# Changing a minibinder against the ribonuclease P protein component

The target is the ribonuclease P protein component from Candidatus Woykebacteria.

Target sequence: MLPKDKRLNLKREISRIKKFGRRIESPLFSLLILDSSENPTKIGTITSSKLGGAVERNKARRVLSNLVEKNYGQLPVGVKIVLIAKKMLLESNNEEINAQFNSVLSKIHRRY

Starting binder sequence: VDDDMDFDMTFKEMRKYVKEPFADDPEFVKEQLKAIKKIEKAEKKLSKEEINELFLNLFIKMLLYN

Predicted complex (target, then binder):
């Protein structure tokens, strides 16, 4: 679990993230990112009941939390990120999960 | 329910989260407001947990809407 100052307040931030952010899709999750130039980088995660019961939601939450913790240093500075779990996340092994997250990371860093 | 979101929302708060981020798409706002009104009309037949689950589903739909 990230420290509290790195956790995104979705209720406060959602309008700006939706309006000015960009979305990067993966088969395993959706990622929303906003370059706010406000430190530190903050991340929120969403796990819905569409994933299944409490066991399934807790597993998805744990997977996303671990991904974020392990990869925090690779994220851009001053961004706000939302990760939304998809059902396929629960059906994938760690190698595929890490590969998909690394693919999304390269897209985050790409410039046009 | 994730750690960054208090899913103990009121109907007023849910309407706010529909209207503000999607102000330039009135058709989408109208559709989501209809869904919120339908939940509100059924409120006495639903548990608080059921209402919160419906709110979460609407919230995710809004986040993923183009």
């Amino acid at each position: 679990m990230l420290p509290k100052d790195k956790r995104l307040n979705l209720k406060r931030e959602i309008s700006r993230i939706k309006k000015f952010g960009r979305r990067i899709e993966s088969p395993l999750f959706s990622l929303l990112i906003l370059d706010s130039s406000e430190n530190p980088t903050k991340i929120g995660t969403i796990t819905s009941s569409k994933l299944g019961g409490a066991v399934e939601r807790n597993k998805a939450r744990r997977v996303l939390s671990n991904l974020v913790e392990k990869n925090y240093g690779q994220l851009p500075v001053g961004v706000k990120i939302v990760l939304i779990a998809k059902k396929m996340l629960l059906e994938s092994n760690n190698e595929e999960i890490n590969a998909q997250f690394n693919s999304v990371l390269s897209k985050i860093h790409r410039r046009y | 329910v994730d750690d960054d979101m208090d899913f103990d929302m009121t109907f007023k708060e849910m309407r706010k989260y529909v209207k503000e981020p999607f102000a330039d798409d009135p058709e989408f706002v109208k559709e989501q407001l209809k869904a919120i009104k339908k939940i509100e009309k059924a409120e006495k037949k639903l548990s608080k947990e059921e209402i919160n689950e419906l709110f979460l589903n609407l919230f995710i739909k809004m986040l993923l809407y183009n």

All structures and outcomes here are computed predictions, and none has been measured.

## Variant 1

Q: What does D8E/Y17F/I60V do to the starting binder?

A: It is predicted to improve binding and becomes the parent, the design on which further changes are made. The starting binder cannot be placed reliably on the target, but this variant can. Phe17, in binder helix 1, rests against target Ile14 and Ser15. Binder loop residue Glu8 has a backbone hydrogen bond with target Lys11, and Val60, in binder helix 3, grazes target Ile46, Ser48 and Ile84. No single change can take the credit.

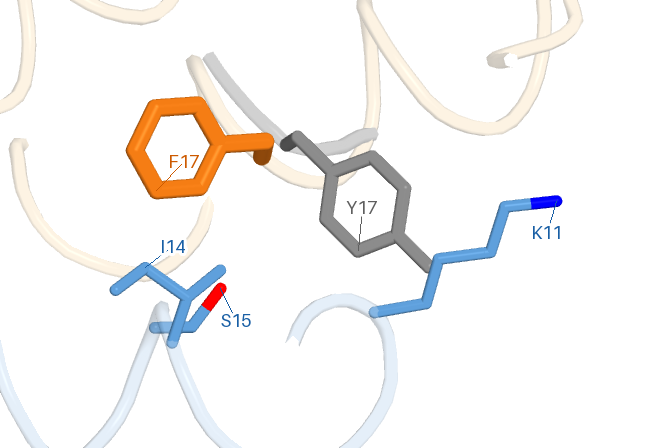
Y17F, with the old side chain in gray, the new one in orange, and target Lys11, Ile14 and Ser15 in blue. Throughout, dashed lines are the polar contacts of just the one model drawn; only those that persist from model to model count as bonds in the text.

## Variant 2

Q: How does M5G/E53Q/Y65H compare with the parent?

A: It ranks about level, so the parent stays. Without a side chain, binder loop position 5 loses its packing against target Leu10 and Gly44. Position 53 in helix 3 trades target Ser49 for target Arg57, while binder His65 keeps the backbone hydrogen bond with target Lys18. Gains and losses elsewhere may cancel out.

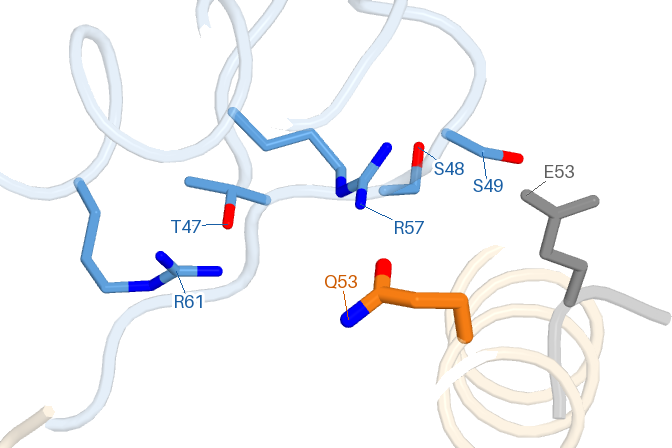
E53Q beside target Thr47, Ser48, Ser49, Arg57 and Arg61.

## Variant 3

Q: What follows from L56V/L63F/L64A, all in helix 3?

A: The variant ranks far worse and is dropped. In the parent, binder Leu56 lies against target Ser48, binder Leu63 against target Ile14, Leu32 and Ile84, and binder Leu64 against target Arg23 and Ile84. With all three replaced, no reliable complex emerges. Reshaping these leucines probably spoils the fit to a largely hydrophobic surface.

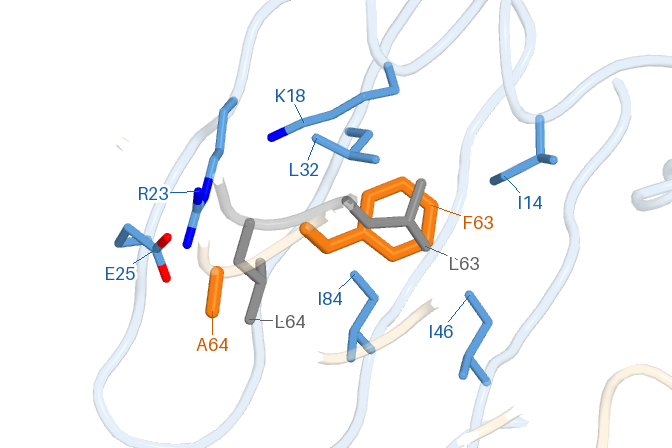
L63F/L64A with target residues including Ile14, Arg23, Leu32 and Ile84.

## Variant 4

Q: Where does M5V/E13H/L63M rank?

A: It scores far below the parent, which is retained. The binder's placement becomes uncertain. Histidine, being mostly neutral, is a poor substitute for the salt bridge from binder Glu13 to target Lys11. Binder Met5 and Leu63, both packed against the target in the parent, change too, so the cause is not isolated.

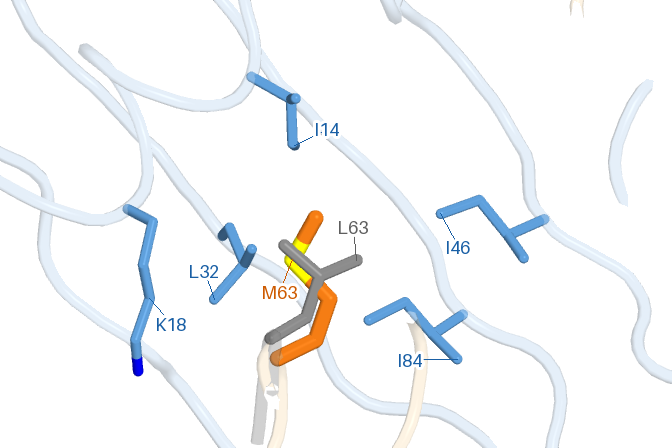
L63M laid onto the parent's pose, near target Ile14, Lys18, Leu32 and Ile84.

## Variant 5

Q: What is the effect of E13D/L56K/N57D?

A: This set is expected to enhance affinity and is carried forward. Binder Asp13, in helix 1, keeps the salt bridge with target Lys11 despite its shorter reach. In helix 3, Asp57 retains the hydrogen bond to target Ser49 and adds one to that residue's backbone, a role that suits a carboxylate. Binder Lys56 only brushes target Ile46 and Thr47, but binder Phe7 and Val60 now pack against that isoleucine. Both polar and hydrophobic gains may contribute.

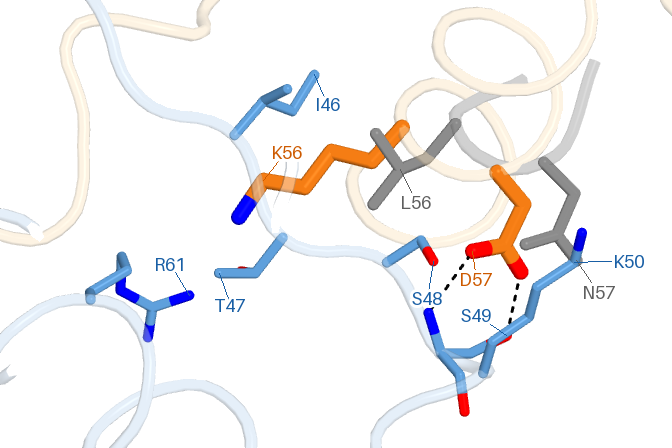
L56K/N57D with target residues including Ile46, Thr47, Ser48 and Ser49.

## Variant 6

Q: How does the binder fare with D3Y/F59W/V60Y?

A: It is expected to be a much weaker binder, and the changes are discarded. In the parent, binder Asp3 hardly reaches the target, whereas binder Phe59 sits against target Ile14 and Ile46, and binder Val60 against target Ile46, Ser48 and Ile84. The variant has no dependable binding arrangement, perhaps because larger rings crowd this face of helix 3.

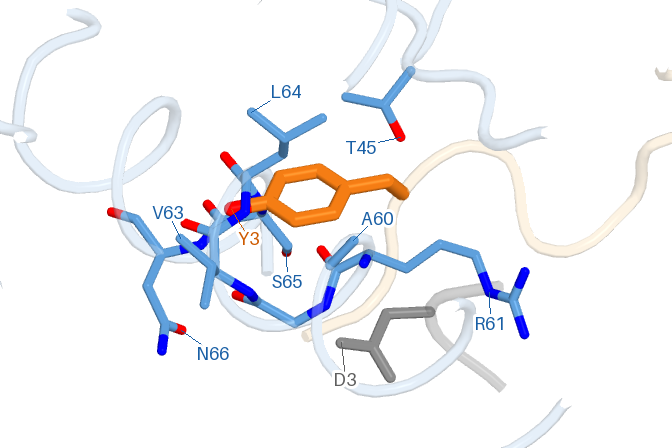
D3Y laid onto the parent's pose, near target Thr45 and the stretch from Ala60 to Asn66.

## Variant 7

Q: What happens with D2R/F59Y?

A: The pair is predicted to impair binding and is not kept. Binder Tyr59 holds on to target Ile14 but loses Ile46, suggesting that a hydroxyl is unwelcome beside these nonpolar side chains. Binder Arg2 grazes the like-charged target Arg61. Helix 1 also gives up contacts with target Ser15 and Lys18.

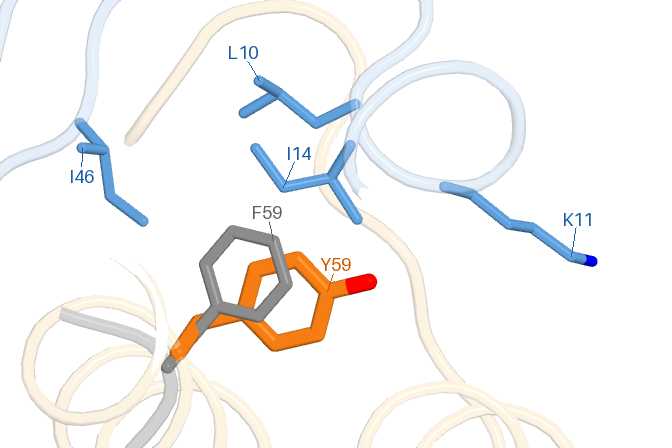
F59Y among target Leu10, Lys11, Ile14 and Ile46.

## Variant 8

Q: How does D3S/P21A/L63F measure up?

A: It ranks worse, leaving the parent in place. Binder Ser3 makes no lasting contact, and binder Ala21 meets target Ser15 and Lys18 as proline does. Binder Phe63 extends its packing to target Lys18 and Val82, yet binder Phe7 and Val60 lose target Ile46, and binder Leu64 loses target Ile84. The larger ring may gain contacts at its neighbours' expense.

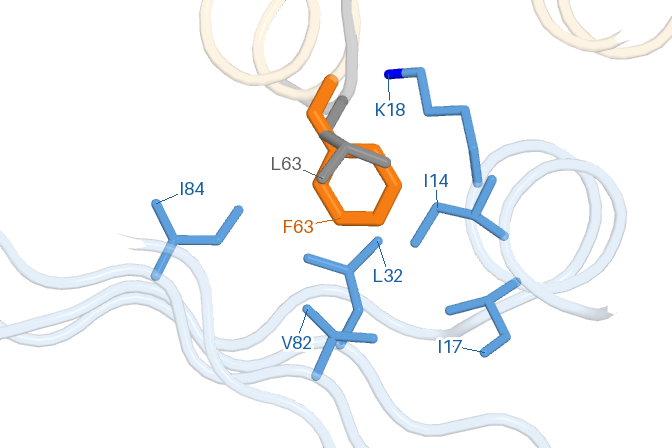
L63F with target residues including Ile14, Lys18, Leu32, Val82 and Ile84.

## Variant 9

Q: What comes of D3P/E53Q/N66D?

A: The variant scores above the parent and replaces it. Binder Gln53 exchanges a salt bridge with target Arg57 for a hydrogen bond and packing. It also bonds to the backbone of target Thr47, plausibly because an amide can both donate and accept hydrogen bonds. At the binder's C-terminus, Asp66 forms a new salt bridge with target Arg23, while binder Pro3 has no steady partner. E53Q is also part of the level-ranking variant 2, so any benefit from it may depend on context.

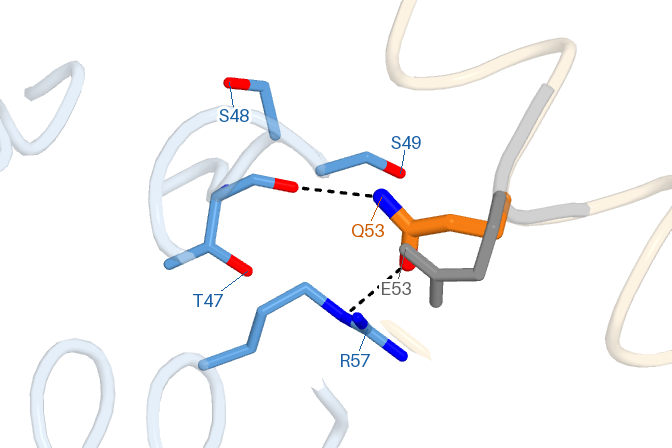
E53Q next to target Thr47, Ser48, Ser49 and Arg57.

## Variant 10

Q: What does E8D/D57N, a return to two starting residues, do?

A: It is expected to reduce affinity, so binder Glu8 and Asp57 stay. Binder Asn57 preserves the hydrogen bonds to target Ser49 but no longer packs against it, and binder Asp8 gains a backbone hydrogen bond with target Lys11. These small shifts explain little. Losses elsewhere, including the bond from binder Gln53 to target Thr47, may matter more.

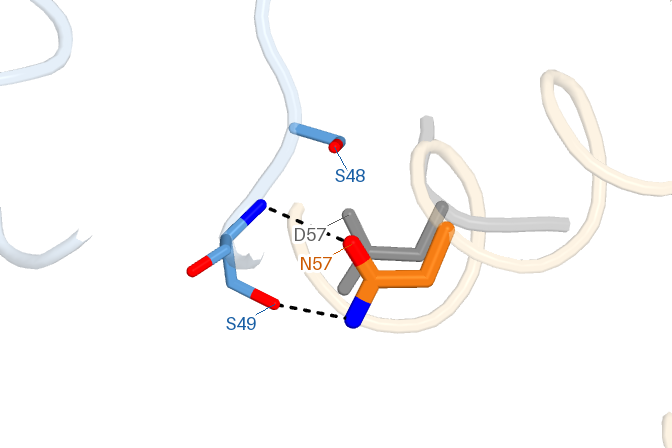
D57N beside target Ser48 and Ser49.

## Variant 11

Q: How does F17L/L63Y/L64M compare?

A: It is predicted to impair binding severely and is set aside. No trustworthy complex is found. The changes affect both the packing of binder Phe17 against target Lys11 and Ile14 and that of binder Leu63 and Leu64 around target Ile84. Tyrosine may be too bulky and polar for position 63, although it is not tested alone.

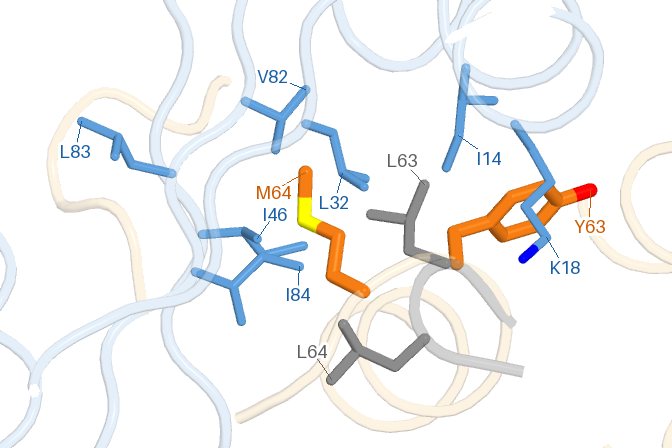
L63Y/L64M laid onto the parent's pose, near target Ile14, Lys18, Leu32 and Ile84.

## Variant 12

Q: What is the result of P21V/A23P?

A: This variant is expected to be a stronger binder and becomes the parent. Binder Pro21 only skims target Ser15 and Lys18, whereas Val21 packs against both and reaches target Lys19. Its branched side chain may suit the hydrocarbon stems of these lysines. Binder Pro23 makes no stable contact but could contribute by stiffening its loop.

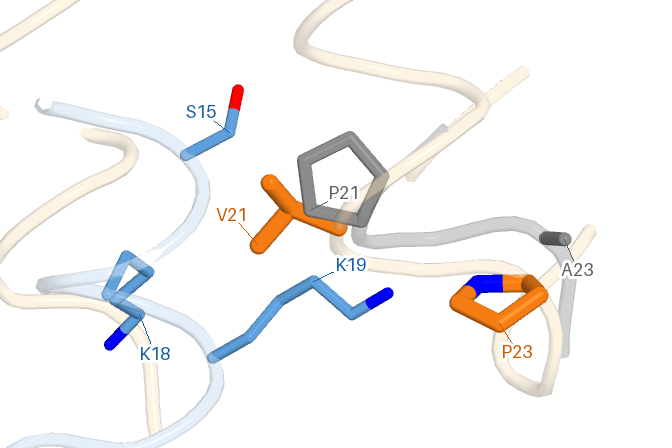
P21V/A23P with target Ser15, Lys18 and Lys19.

## Variant 13

Q: Where does F17Y/F59I leave the design?

A: It ranks better, and both changes are adopted. Binder Ile59 touches target Ile14 and Ile46, where the parent's phenylalanine reaches only the former. Binder Tyr17 stays against target Ile14 and Ser15 but loses Lys18, and binder Asp4 gains a hydrogen bond to target Thr47. A closer aliphatic fit at position 59 is a plausible but unproven explanation.

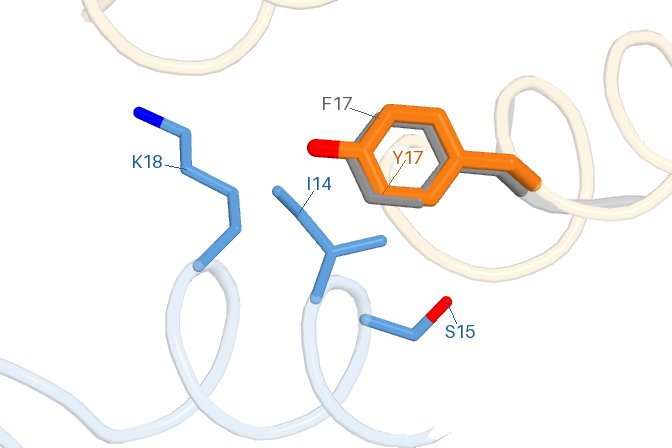
F17Y beside target Ile14, Ser15 and Lys18.

## Variant 14

Q: What effect does E20H/Q53R/V60A have?

A: It scores below the parent and is dropped. Binder His20 loses glutamate's hydrogen bond to target Ser15. Binder Arg53 forfeits the hydrogen bonds to target Thr47 and Arg57 and brings a positive charge close to that arginine. The small binder Ala60 scarcely reaches target Ile46 and Ile84. Any of these could account for the decline.

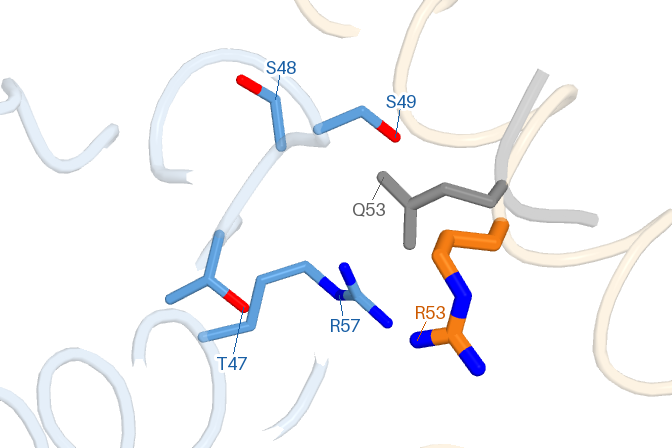
Q53R near target Thr47, Ser48, Ser49 and Arg57.

## Variant 15

Q: What does V1Q/D2P do at the binder's N-terminus?

A: Predicted binding is essentially unchanged, and the parent stands. Position 1 has no lasting contact as either valine or glutamine. Binder Pro2 gains packing against target Arg61, without an evident net benefit.

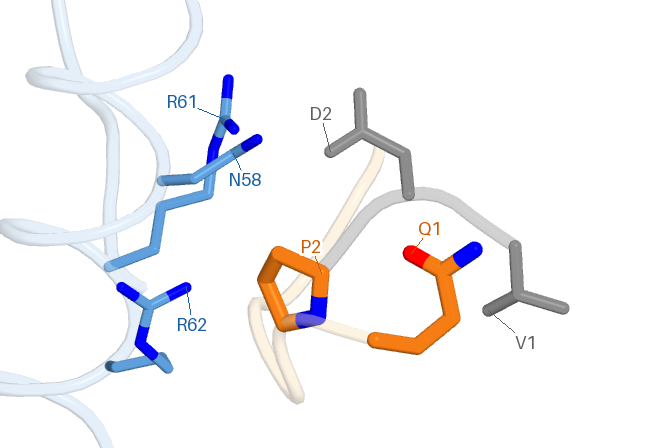
V1Q/D2P near target Asn58, Arg61 and Arg62, with the old binder laid onto the new pose.

## Variant 16

Q: How does D2Q/M9E fare?

A: It is expected to reduce affinity sharply and is not carried forward. Binder position 2 still lacks a steady partner. In the parent, binder loop residue Met9 lies against target Lys11. The variant docks differently, with binder Glu9 forming a salt bridge to target Lys50. That charge pair apparently cannot make up for leaving the earlier arrangement.

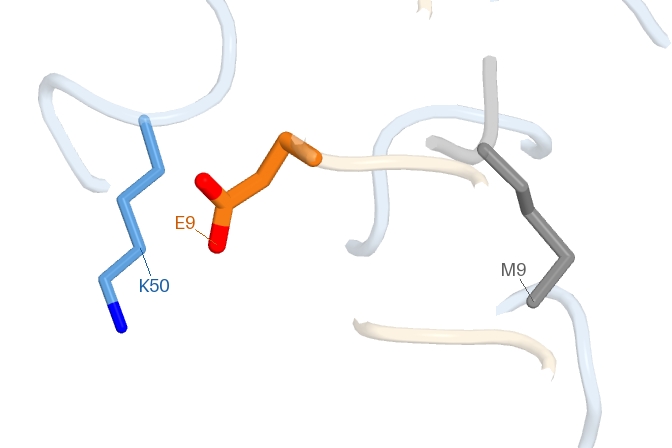
M9E beside target Lys50, with the old binder laid onto the new pose.

## Variant 17

Q: What happens with V1Q/Y17F/K56I?

A: The combination is predicted to improve binding and is kept. Binder Gln1 has no steady contact, and binder Phe17 meets target Ile14 and Ser15 just as tyrosine does. Binder Ile56 touches target Ile46 and Thr47 only lightly, but it removes a positive charge close to target Arg61. Relief of that repulsion may help, though the changes are not separated and lysine itself arrives as part of the gain in variant 5.

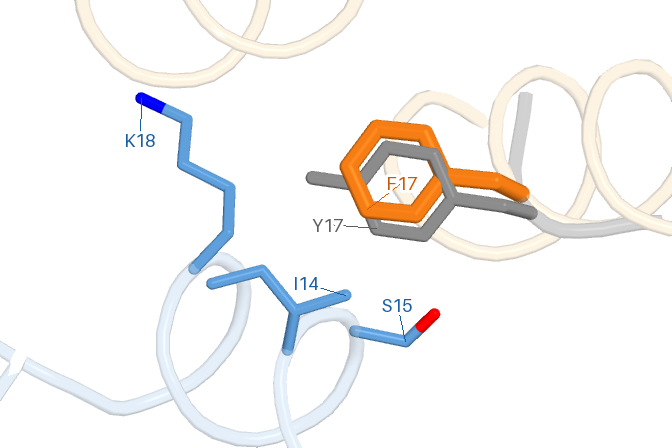
Y17F with target Ile14, Ser15 and Lys18.

## The best design

Variant 17 is the best overall, ranking far above the start with a confidently predicted interface.

Final binder sequence: QDPDMDFEMTFKDMRKFVKEVFPDDPEFVKEQLKAIKKIEKAEKKLSKEEINQLFIDLIVKMLLYD

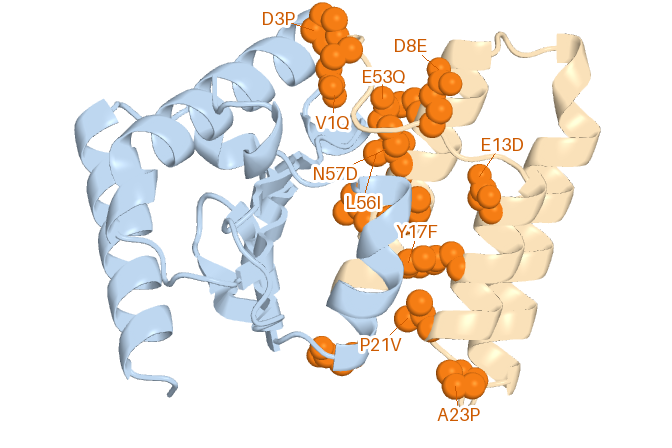
The whole final complex, with the target pale blue, the binder pale orange and side chains that differ from the start as orange spheres.

## What this target wants from a binder

The predictions favor medium-sized aliphatic side chains on helix 3. Binder Val60, Leu63 and Leu64 gather around target Ile84, with binder Leu63 also covering target Ile14 and Leu32. The best-ranked designs have isoleucine at binder position 59. On helix 1, the predictions favor phenylalanine or tyrosine at 17, against target Ile14 and Ser15, and valine at 21, against target Lys18 and Lys19. In the binder's opening loop, hydrophobic Phe7 and Met9 lie against target Lys11.

Around this core, they favor acidic partners for the target's basic residues: binder Asp6, Asp13 and Asp66 pair with target Arg61, Lys11 and Arg23, respectively. Hydrogen bonds join binder Gln53 to target Thr47 and Arg57, and binder Asp57 to target Ser49.

Because the changes come in groups, what to avoid is an inference. The predictions lean against replacing binder Leu63 or Leu64, placing tyrosine or tryptophan at 59, using tyrosine or alanine at 60, putting an acid at 9, and leaving positive charge at 53 or 56 close to the target's arginines.